User: What is the target, and where is the site?

Model: It is a Sphingobacterium protein containing an RNA polymerase sigma factor 70 region 4 type 2 domain. The site is helical, with both hydrophobic and charged side chains.

User: The binder is a nanobody, and both chains are numbered sequentially.

Target: MKDDLKYVEILCLGHEAGLQYFIAQFGEPLHFFAYKITKNREVSEEIVSESFCKLWQRKEKMETYEMVRSFLFSVTRNACYDHMGSAYQKKISLSHNDWTSIEGKEGDMLGQIIYIELIKQIIQELEKLPKKQAEIFRLSYIEGLDTEEICRVLNTTANNVYFAKSKVLNVLRQNLSKKDMGLYLTLIAWMLPLD

Starting nanobody: EVQLVESGGGLVEAGGSLRLSCVASGLTFSDYNMAWFRQVPGQEREFVSHIRWNGSITYYADSVKGRFTISRDNAKNAMYLQMNELKPDDTAVYYCAALKYGGYLRGFPMAYQFWGQGTQVTVSS

Co-folded model of the target and the binder:
């Protein structure tokens, strides 16, 4: 909170430390979002990189943390949709993805806030886990590697990959027990399918 | 204090080879993704190559694919760039850089938290 306001001012003054703070806050959530839409690891990395480049170009106009968050999400989302084309936007509108049920102008804002909150909670829980388990989760859901790729990268087995994913999901379900479970469980089921 | 120190630069004829090294201190090296960037005076830093913290995934700029090989040795806190089939266009100052967060931002210089001083590579025709 206080750090958020401090780093908006640092960013606005043109210091790279300000940008690096927001990369640490939003980089993983934005990449996860982009990958979920584009299904392409390299494209998602390019989109997220360009989003931060655009933030840097407009840094002097950023007055609040919420402005930075909204800007980053909007440019990332628009770039994803532009990459996928109009057919994908129609498919999203017709599919009943849990978070797409919050459609329209206000629904987009609510979905954005809930999505960011959920992803930040996931990242916080990853930091509490053993490094290898956290990395399996990041490689799978944030960076988009499939199970076979993860097994090669980490010299591990498919069973260990599935075990790590299940453990993270169980921790998330326990952590969300004190919140509106319907919406968060729906978003989790969409974001992190059990395979 | 974190320090990244490059070495291995020099003058080489076109078609030759060089091996750059980057030795890190003051950080837990195995937590960091590492990268090489290069810069020609008056231009912005250009992405060359990136290696994941555990060495398992590597990325290359199109201009260097097949000619350059990035590697790391976490026991020695070192990263390397083997440069083969060097061209005059490869002439630049080469920098090593470290990135703990945002490994998916590998080509974005401003995402990197720590930088070396650079080592000059000059490729003569």
């Amino acid at each position: 909170m206080k750090d958020d306001l401090k780093y908006v001012e640092i960013l606005c003054l043109g210091h790279e430390a300000g940008l690096q703070y927001f990369i640490a806050q939003f980089g993983e959530p934005l990449h996860f979002f982009a990958y979920k839409i584009t299904k392409n690891r390299e494209v998602s990395e390019e989109i997220v990189s360009e989003s931060f480049c655009k933030l840097w170009q407009r840094k002097e106009k950023m007055e609040t943390y919420e402005m930075v968050r909204s800007f980053l999400f909007s440019v990332t989302r628009n770039a994803c949709y532009d990459h996928m084309g109009s057919a994908y936007q129609k498919k999203i509108s017709l599919s009943h993805n849990d978070w797409t049920s919050i459609e329209g102008k206000e629904g987009d804002m609510l979905g954005q806030i809930i999505y960011i909150e959920l992803i930040k909670q996931i990242i916080q829980e990853l930091e509490k886990l053993p490094k290898k388990q956290a990395e399996i989760f990041r490689l799978s859901y944030i960076e988009g590697l499939d199970t076979e790729e993860i097994c090669r990268v980490l010299n591990t087995t498919a069973n260990n990959v599935y075990f790590a994913k299940s453990k993270v999901l169980n921790v998330l379900r326990q952590n969300l027990s004190k919140k509106d479970m319907g919406l968060y469980l729906t978003l989790i089921a969409w974001m992190l399918p059990l395979d | 204090e974190v320090q990244l120190v490059e070495s291995g630069g020099g003058l080489v004829e076109a078609g030759g080879s060089l091996r750059l090294s980057c030795v890190a201190s003051g950080l837990t090296f195995s937590d960091y993704n590492m990268a090489w960037f290069r810069q020609v005076p008056g231009q912005e830093r250009e992405f060359v190559s990136h290696i994941r913290w555990n060495g398992s995934i590597t990325y290359y700029a199109d201009s260097v694919k097949g000619r350059f090989t990035i590697s790391r040795d976490n026991a020695k806190n070192a990263m390397y760039l083997q440069m083969n089939e060097l061209k005059p266009d490869d002439t630049a100052v080469y920098y090593c850089a470290a990135l703990k967060y945002g490994g998916y931002l590998r080509g974005f210089p401003m995402a990197y938290q720590f930088w070396g001083q650079g080592t000059q590579v000059t490729v003569s025709s």

How do they meet?

Model: The CDR3 loop covers a hydrophobic patch around target Ile23 and Phe52, while CDR1 and CDR2 reach a region spanning target Lys131 to Val153. All structures and outcomes here are a structural model's predictions, plausible but never measured.

User: The first step is Ala111Ser in CDR3. The alanine grazes target Gln20 and Ile23.

Model: Computed binding goes down sharply, and the model cannot place the binder reliably. Only a hydroxyl is added, so this spot may tolerate little extra bulk or polarity.

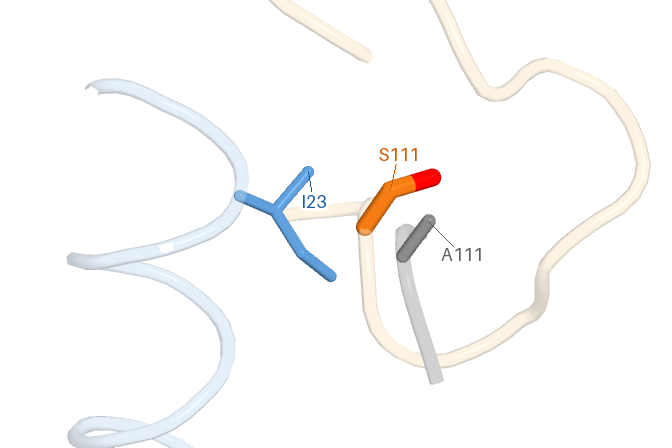
Ala111Ser beside target Ile23, with the old side chain gray, the new one orange and target residues blue. Each close-up shows one of several predicted models, with close polar atoms joined by dashes; the description keeps to bonds found in a majority of the models.

User: What about Tyr59Arg, Tyr104Ser, Leu105Tyr and Ala111Leu? Tyr59 has no lasting contact. Tyr104 lies against target Gly27, Glu28 and His31, with hydrogen bonds to the backbone there, and Leu105 meets target Ile23, Val48, Ser49 and Phe52.

Model: The set underperforms badly in silico, with no dependable pose. Losing the ring at 104 or crowding 105 or 111 could each be responsible.

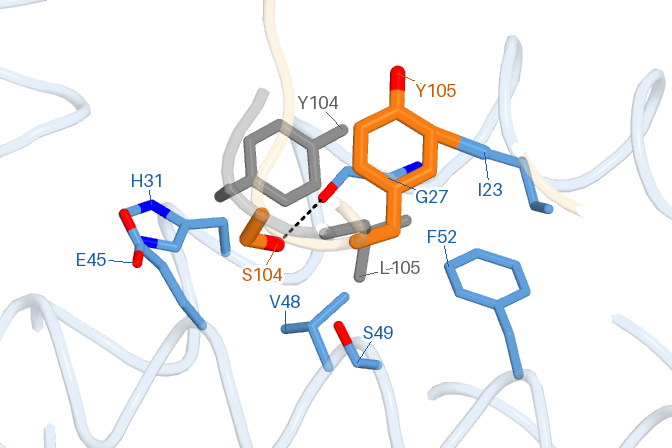
Tyr104Ser and Leu105Tyr near target His31, Val48 and Phe52.

User: Next come Ser30Glu, Asp31Trp, Ser56Trp and Tyr104His. In CDR1, Ser30's backbone hydrogen-bonds to target Lys131, and Asp31 forms a salt bridge with it. Ser56, in CDR2, touches target Val153.

Model: They are predicted to diminish binding greatly, and the placement becomes uncertain. Two bulky tryptophans may be hard to accommodate, though no mutation is isolated.

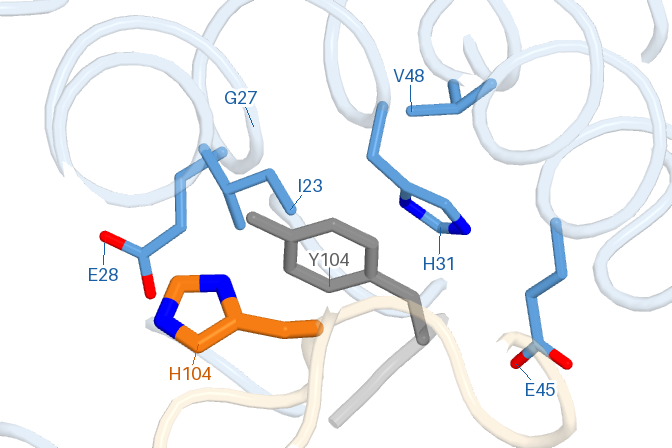
Tyr104His overlaid on the earlier pose, near target Gly27, Glu28 and His31.

User: And Asn54Ser, Ser56Ala, Ile57Thr and Tyr104Phe? Asn54 brushes target Val153 and Leu154, and Ile57 rests against that valine.

Model: Computed binding is about unchanged, so the start remains the running best. Ser54 makes no lasting contact, while Ala56 and Thr57 still touch target Val153. Phe104 loses the hydrogen bonds but keeps its neighbors and adds target Glu45 and Val48, suggesting that the ring matters more than the hydroxyl.

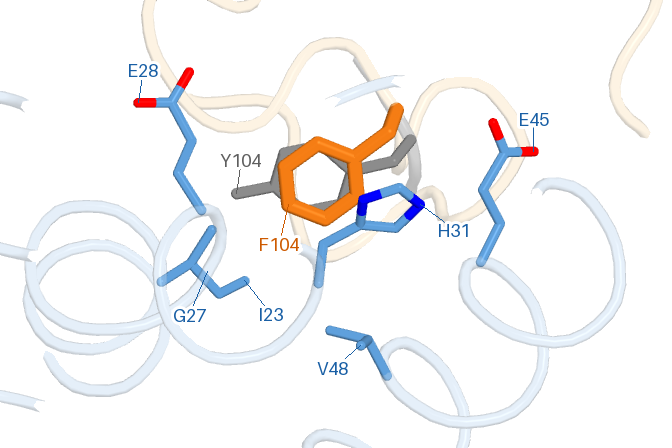
Tyr104Phe among target Gly27, Glu28, His31, Glu45 and Val48.

User: How does Ala111Phe fare, at that light contact with target Gln20 and Ile23?

Model: It underperforms by a wide margin in silico and yields no trustworthy complex. Since a polar and a hydrophobic replacement both fare poorly alone, limited room is a reasonable inference.

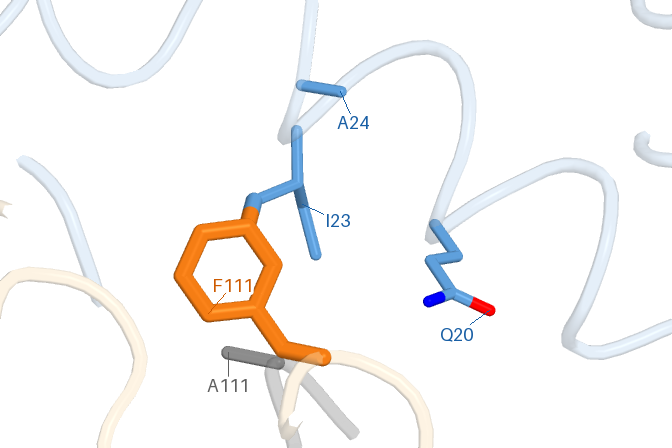
Ala111Phe near target Gln20, Ile23 and Ala24.

User: Phe108Asp changes a CDR3 ring lying against target Ile23, Phe52 and Cys53.

Model: Computed binding goes down steeply, with no settled pose. Aspartate probably covers too little of this hydrophobic patch, and burying its charge would be costly.

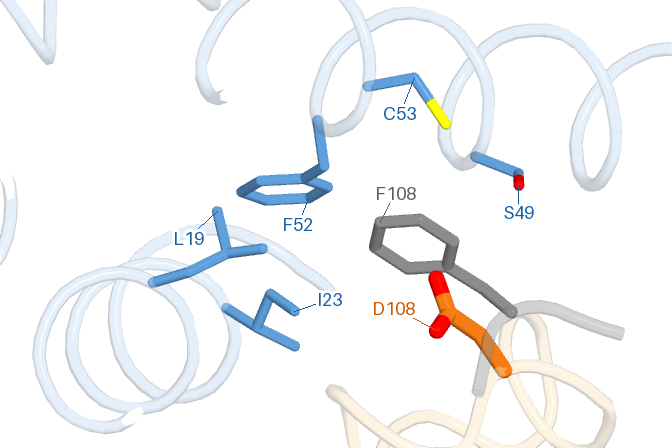
Phe108Asp near target Leu19, Ile23, Phe52 and Cys53.

User: Consider Arg52Tyr, Tyr59Asn, Tyr101Phe and Leu105Tyr. Arg52 forms a salt bridge with target Glu143, Tyr101 touches target Ala24, and Leu105 sits in the hydrophobic patch.

Model: This combination is predicted to diminish binding severely, leaving the arrangement unresolved. The removed positive charge is one suspect, and Tyr105, shared with an earlier poor variant, is another.

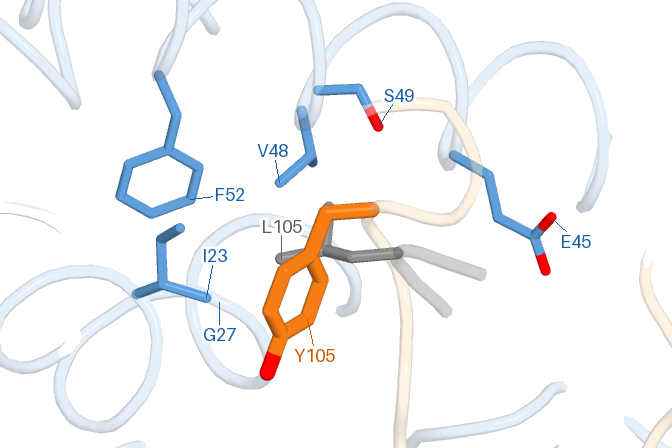
Leu105Tyr near target Ile23, Val48, Ser49 and Phe52.

User: What does Leu99Thr do? This CDR3 leucine has no consistent target contact.

Model: It outperforms the start in silico and becomes the running best. Thr99 also stays off the target, but Ile57 gains target Leu139 and Leu145, and Tyr101 hydrogen-bonds to the backbone of target Gln20. Meanwhile Ser30, Asp31 and Trp53 lose hold of target Lys131. The effect seems indirect, perhaps through the way the loop sits.

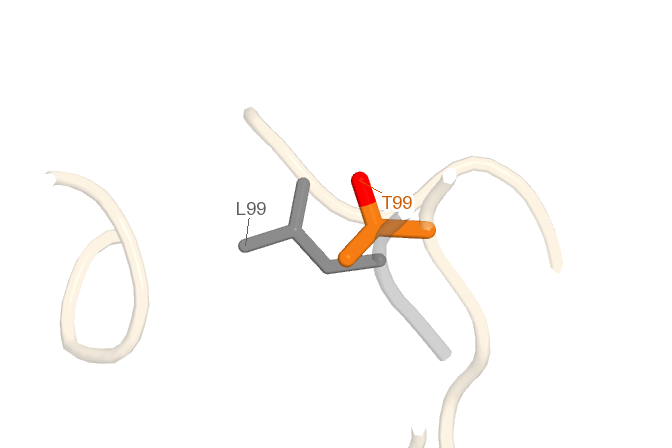
Leu99Thr, with no target residue close enough to draw.

User: On that background, take Asn54Phe, Ile57Thr, Tyr101Gly and Gly102Ser. Asn54 now grazes target Glu135, and Gly102 grazes target Glu143. Ile57 meets target Leu139, Leu145 and Val153, and Tyr101 meets target Gln20, Ile23 and Ala24.

Model: Computed binding goes down heavily. The pose shifts, with Phe54 reaching target Glu135, Leu139, Val153 and Leu154, and Ser102 reaching target Glu28. Thr57 and Gly101 lose their contacts, and Met110 leaves target Trp56. Those losses may outweigh the gains, and glycine could also loosen the loop.

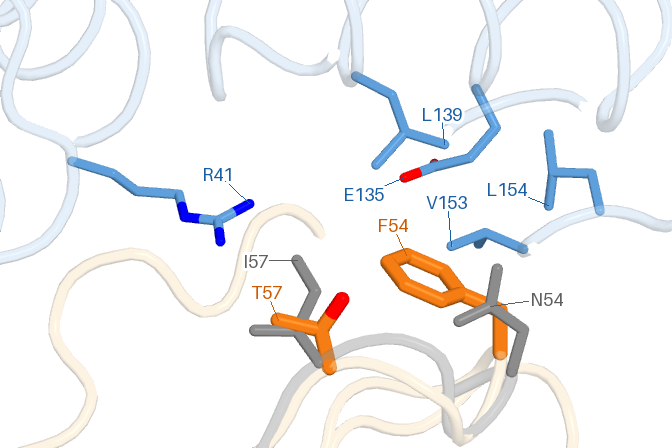
Asn54Phe and Ile57Thr near target Glu135, Leu139, Val153 and Leu154, with the old binder overlaid on the new pose.

User: How about Tyr104Phe with Arg106Lys? Tyr104 lies against target Gly27, Glu28, His31 and Glu45, hydrogen-bonding to the backbone of that Glu28. Arg106 has a salt bridge to target Glu45.

Model: The pair is predicted to boost binding, and both mutations join the running best. Phe104 keeps those neighbors without the hydrogen bond, and Lys106 preserves the salt bridge. Trp53 gains target Lys131 and Glu135, and Phe108 adds target Ser49. Keeping the ring and charge while trimming polar groups may improve the fit, but the credit cannot be divided.

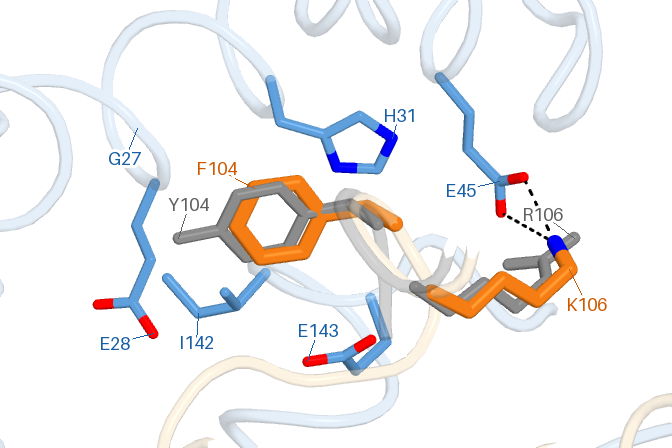
Tyr104Phe and Arg106Lys near target Glu28, His31 and Glu45.

User: Now Asp31Gly, Ile57Pro, Phe108Met and Ala111Asp. Asp31's backbone bonds to target Lys131, Ile57 touches target Leu139 and Val153, Phe108 covers the hydrophobic patch, and Ala111 skims target Ile23.

Model: The variant falls far behind the running best in silico, without a credible pose. Proline may distort CDR2, and aspartate brings charge to a position already sensitive to serine.

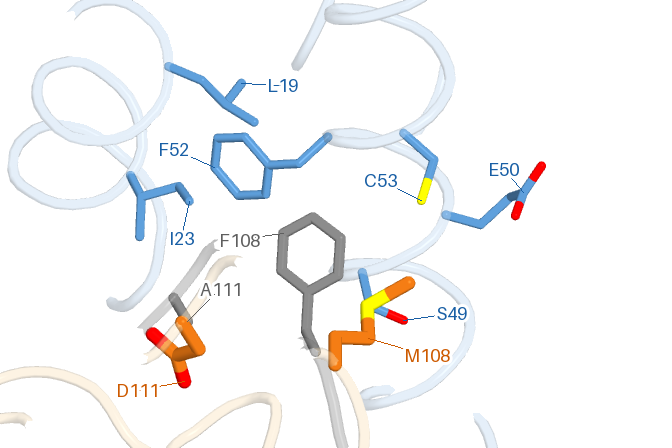
Phe108Met and Ala111Asp overlaid on the earlier pose, near target Ile23, Phe52 and Cys53.

User: What of Asn54Asp, Gly102Ala, Lys106Met and Phe108Ser? Asn54 now hydrogen-bonds to target Glu135, Gly102 skims target Glu143, Lys106 pairs with target Glu45, and Phe108 meets target Ile23, Ser49, Phe52 and Cys53.

Model: A large drop in computed binding follows, and the model finds no convincing placement. Plausible causes include an acid facing target Glu135, the missing salt bridge and the lost ring.

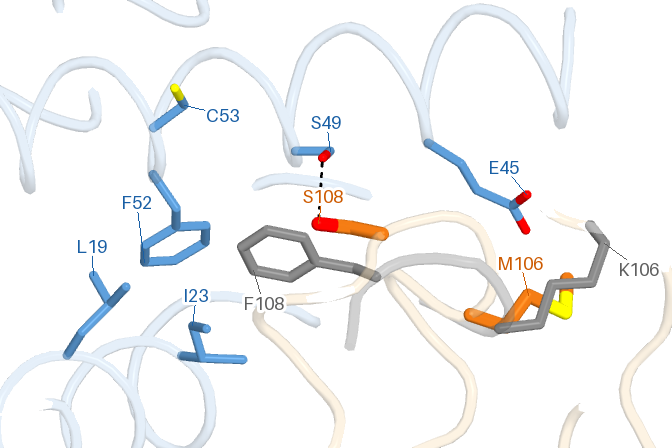
Phe108Ser and Lys106Met near target Ile23, Glu45 and Phe52.

User: Suppose only Asn54Phe and Phe108Met are made, replacing that same hydrogen bond and ring.

Model: They are predicted to diminish binding substantially. Phe54 lies against target Glu135, Val153 and Leu154. Met108 keeps target Phe52 and Cys53 but loses Ile23 and Ser49, and Gly103's backbone no longer bonds to target Glu143. Flexible methionine may fill the patch less well than a flat ring, although two things change at once.

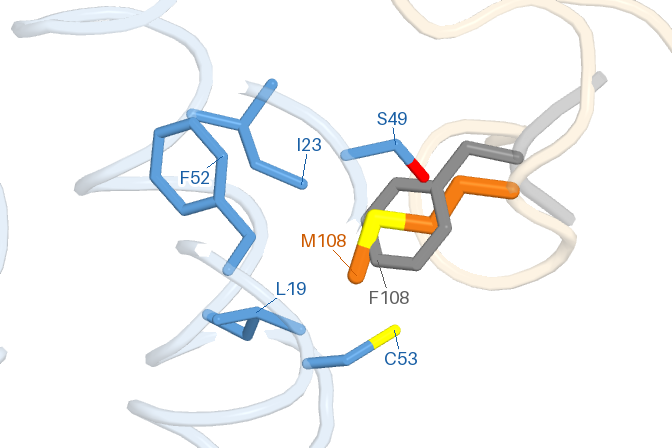
Phe108Met near target Ile23, Ser49, Phe52 and Cys53.

User: Next are Phe104Leu, Leu105Gln, Met110Asp and Tyr112Arg. Phe104 lies by target His31, Leu105 now touches target Ser49, and Met110 meets target Glu16, Leu19 and Trp56. The backbones of Met110 and Tyr112 hydrogen-bond to target Gln20.

Model: Computed binding goes down drastically, and no pose is reliable. Polar replacements at 105 and 110 probably suit the hydrophobic surface poorly, and the ring at 104 is also gone.

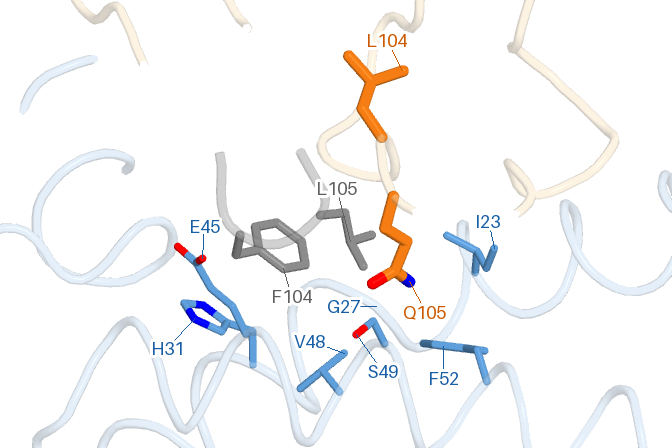
Phe104Leu and Leu105Gln overlaid on the earlier pose, near target His31, Val48 and Ser49.

User: And Tyr101Phe, Gly102Gln, Phe104Leu and Tyr112Glu? Tyr101 touches target Ile23 and Ala24, bonding to the latter's backbone. The other three sit as before, by target Glu143, His31 and Gln20 respectively.

Model: This set strongly underperforms in silico, with its position on the target in doubt. Leu104 recurs, hinting that a ring is preferred there, but the other mutations could matter as much.

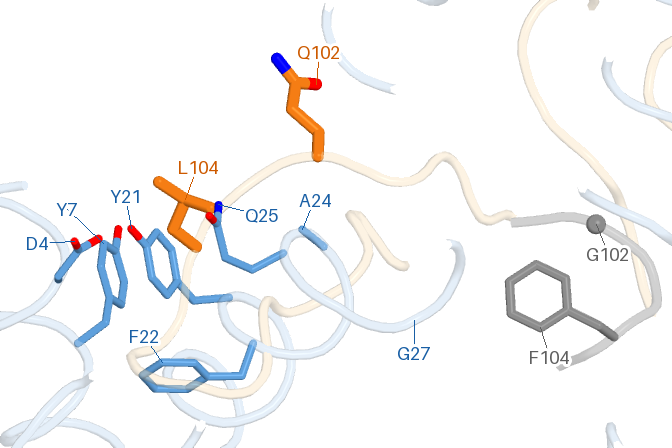
Phe104Leu and Gly102Gln overlaid on the earlier pose, near target Ala24, Gln25 and Gly27.

User: What happens with Asn54Phe, Ile57Leu, Gly102Ala and Pro109Ala? Asn54 bonds to target Glu135, Ile57 touches target Leu139 and Val153, Gly102 grazes target Glu143, and Pro109 has no persistent contact.

Model: Computed binding goes up, and all four enter the running best. Phe54 spreads across target Glu135, Leu139, Val153 and Leu154, while Leu57 keeps only the valine. Ala102 brushes target Ile23, and Ala109 stays clear. Ser56 gains a hydrogen bond to target Val153's backbone, though Arg52 loses target Glu135 and Leu139.

The new ring may help by covering hydrophobic surface. It also appears in two poor variants, so any benefit seems to depend on its companions, here including an intact Phe108 and a hydrophobic residue at 57.

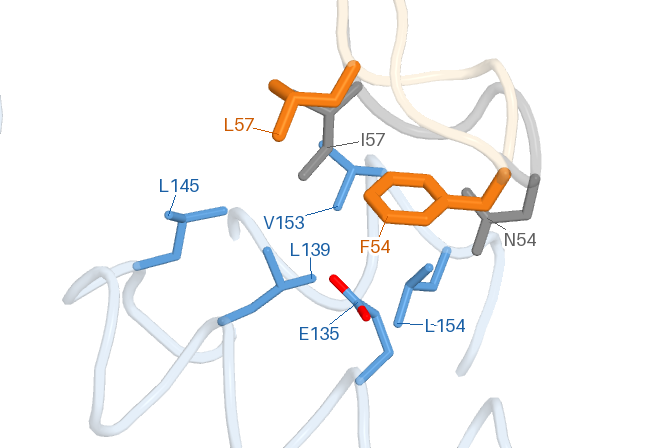
Asn54Phe and Ile57Leu near target Glu135, Leu139, Val153 and Leu154.

User: Then Arg52Phe, Phe54Tyr, Tyr101Ala and Tyr112His. Arg52 pairs with target Glu143, Phe54 sits as just described, Tyr101 touches target Ala24, and Tyr112's backbone bonds to target Gln20.

Model: Together they are predicted to diminish binding markedly. The binder's Phe52 merely grazes target Glu135. Tyr54 hydrogen-bonds to that glutamate but loses target Leu139, Ala101 loses contact, and His112 keeps the backbone bond. The missing salt bridge is a likely contributor, though it is not isolated.

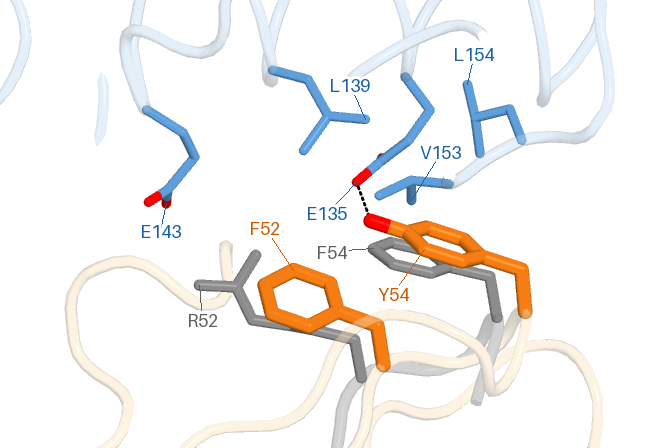
Phe54Tyr and Arg52Phe near target Glu135, Leu139 and Glu143.

User: What about Tyr101Asn alone, where the tyrosine touches target Ala24?

Model: Computed binding stays roughly level, so the running best keeps its tyrosine. Asn101 still reaches target Ala24, while Met110 loses target Glu16. A ring seems unnecessary for this contact.

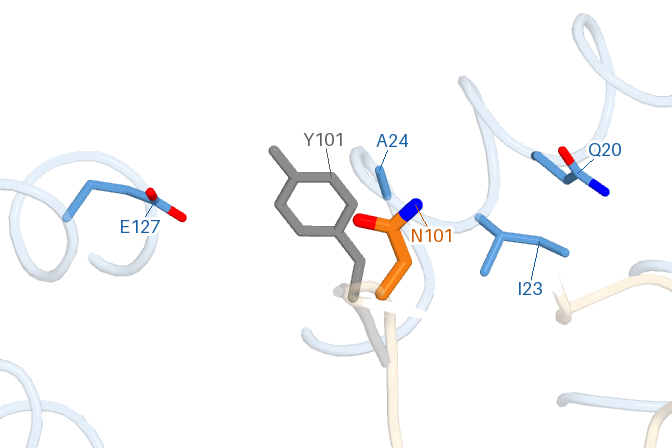
Tyr101Asn near target Gln20, Ile23 and Ala24.

User: Which design is best overall, and what does this target want?

Model: The best carries Asn54Phe, Ile57Leu, Leu99Thr, Gly102Ala, Tyr104Phe, Arg106Lys and Pro109Ala. It far outperforms the start in silico, with a confidently modelled interface.

Final nanobody: EVQLVESGGGLVEAGGSLRLSCVASGLTFSDYNMAWFRQVPGQEREFVSHIRWFGSLTYYADSVKGRFTISRDNAKNAMYLQMNELKPDDTAVYYCAATKYAGFLKGFAMAYQFWGQGTQVTVSS

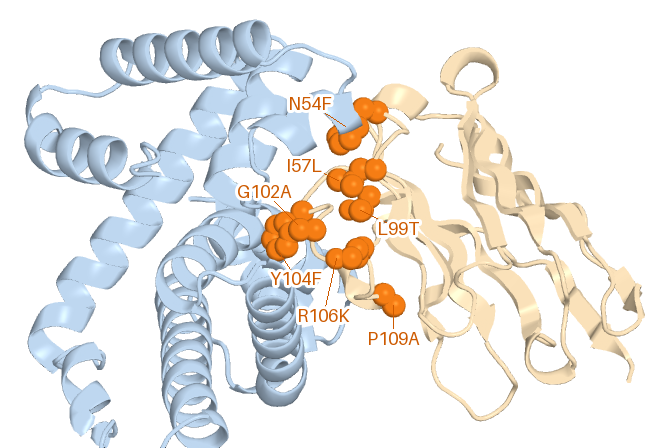
The final complex, with the target pale blue, the binder pale orange and side chains that differ from the start as orange spheres.

The predictions favor a hydrophobic CDR3 face: Phe108 against target Leu19, Ile23, Phe52 and Cys53, flanked by Leu105 and Met110. They also favor a ring at 104 beside target His31, with no need for a hydroxyl, and positive charges at 52 and 106 facing target Glu143 and Glu45.

In CDR2, Trp53 meets target Lys131 and Glu135, while Phe54 and Leu57 cover the area around target Val153. Asp31 pairs with target Lys131, and the backbone at 110 and 112 holds target Gln20. Threonine is favored over leucine at 99, despite making no direct contact.

The clearest things to avoid are enlarging Ala111 and putting an acid at 108. Other replacements of Phe108, tyrosine at 105 and removal of either positive charge also look unfavorable, though that evidence comes from combined mutations.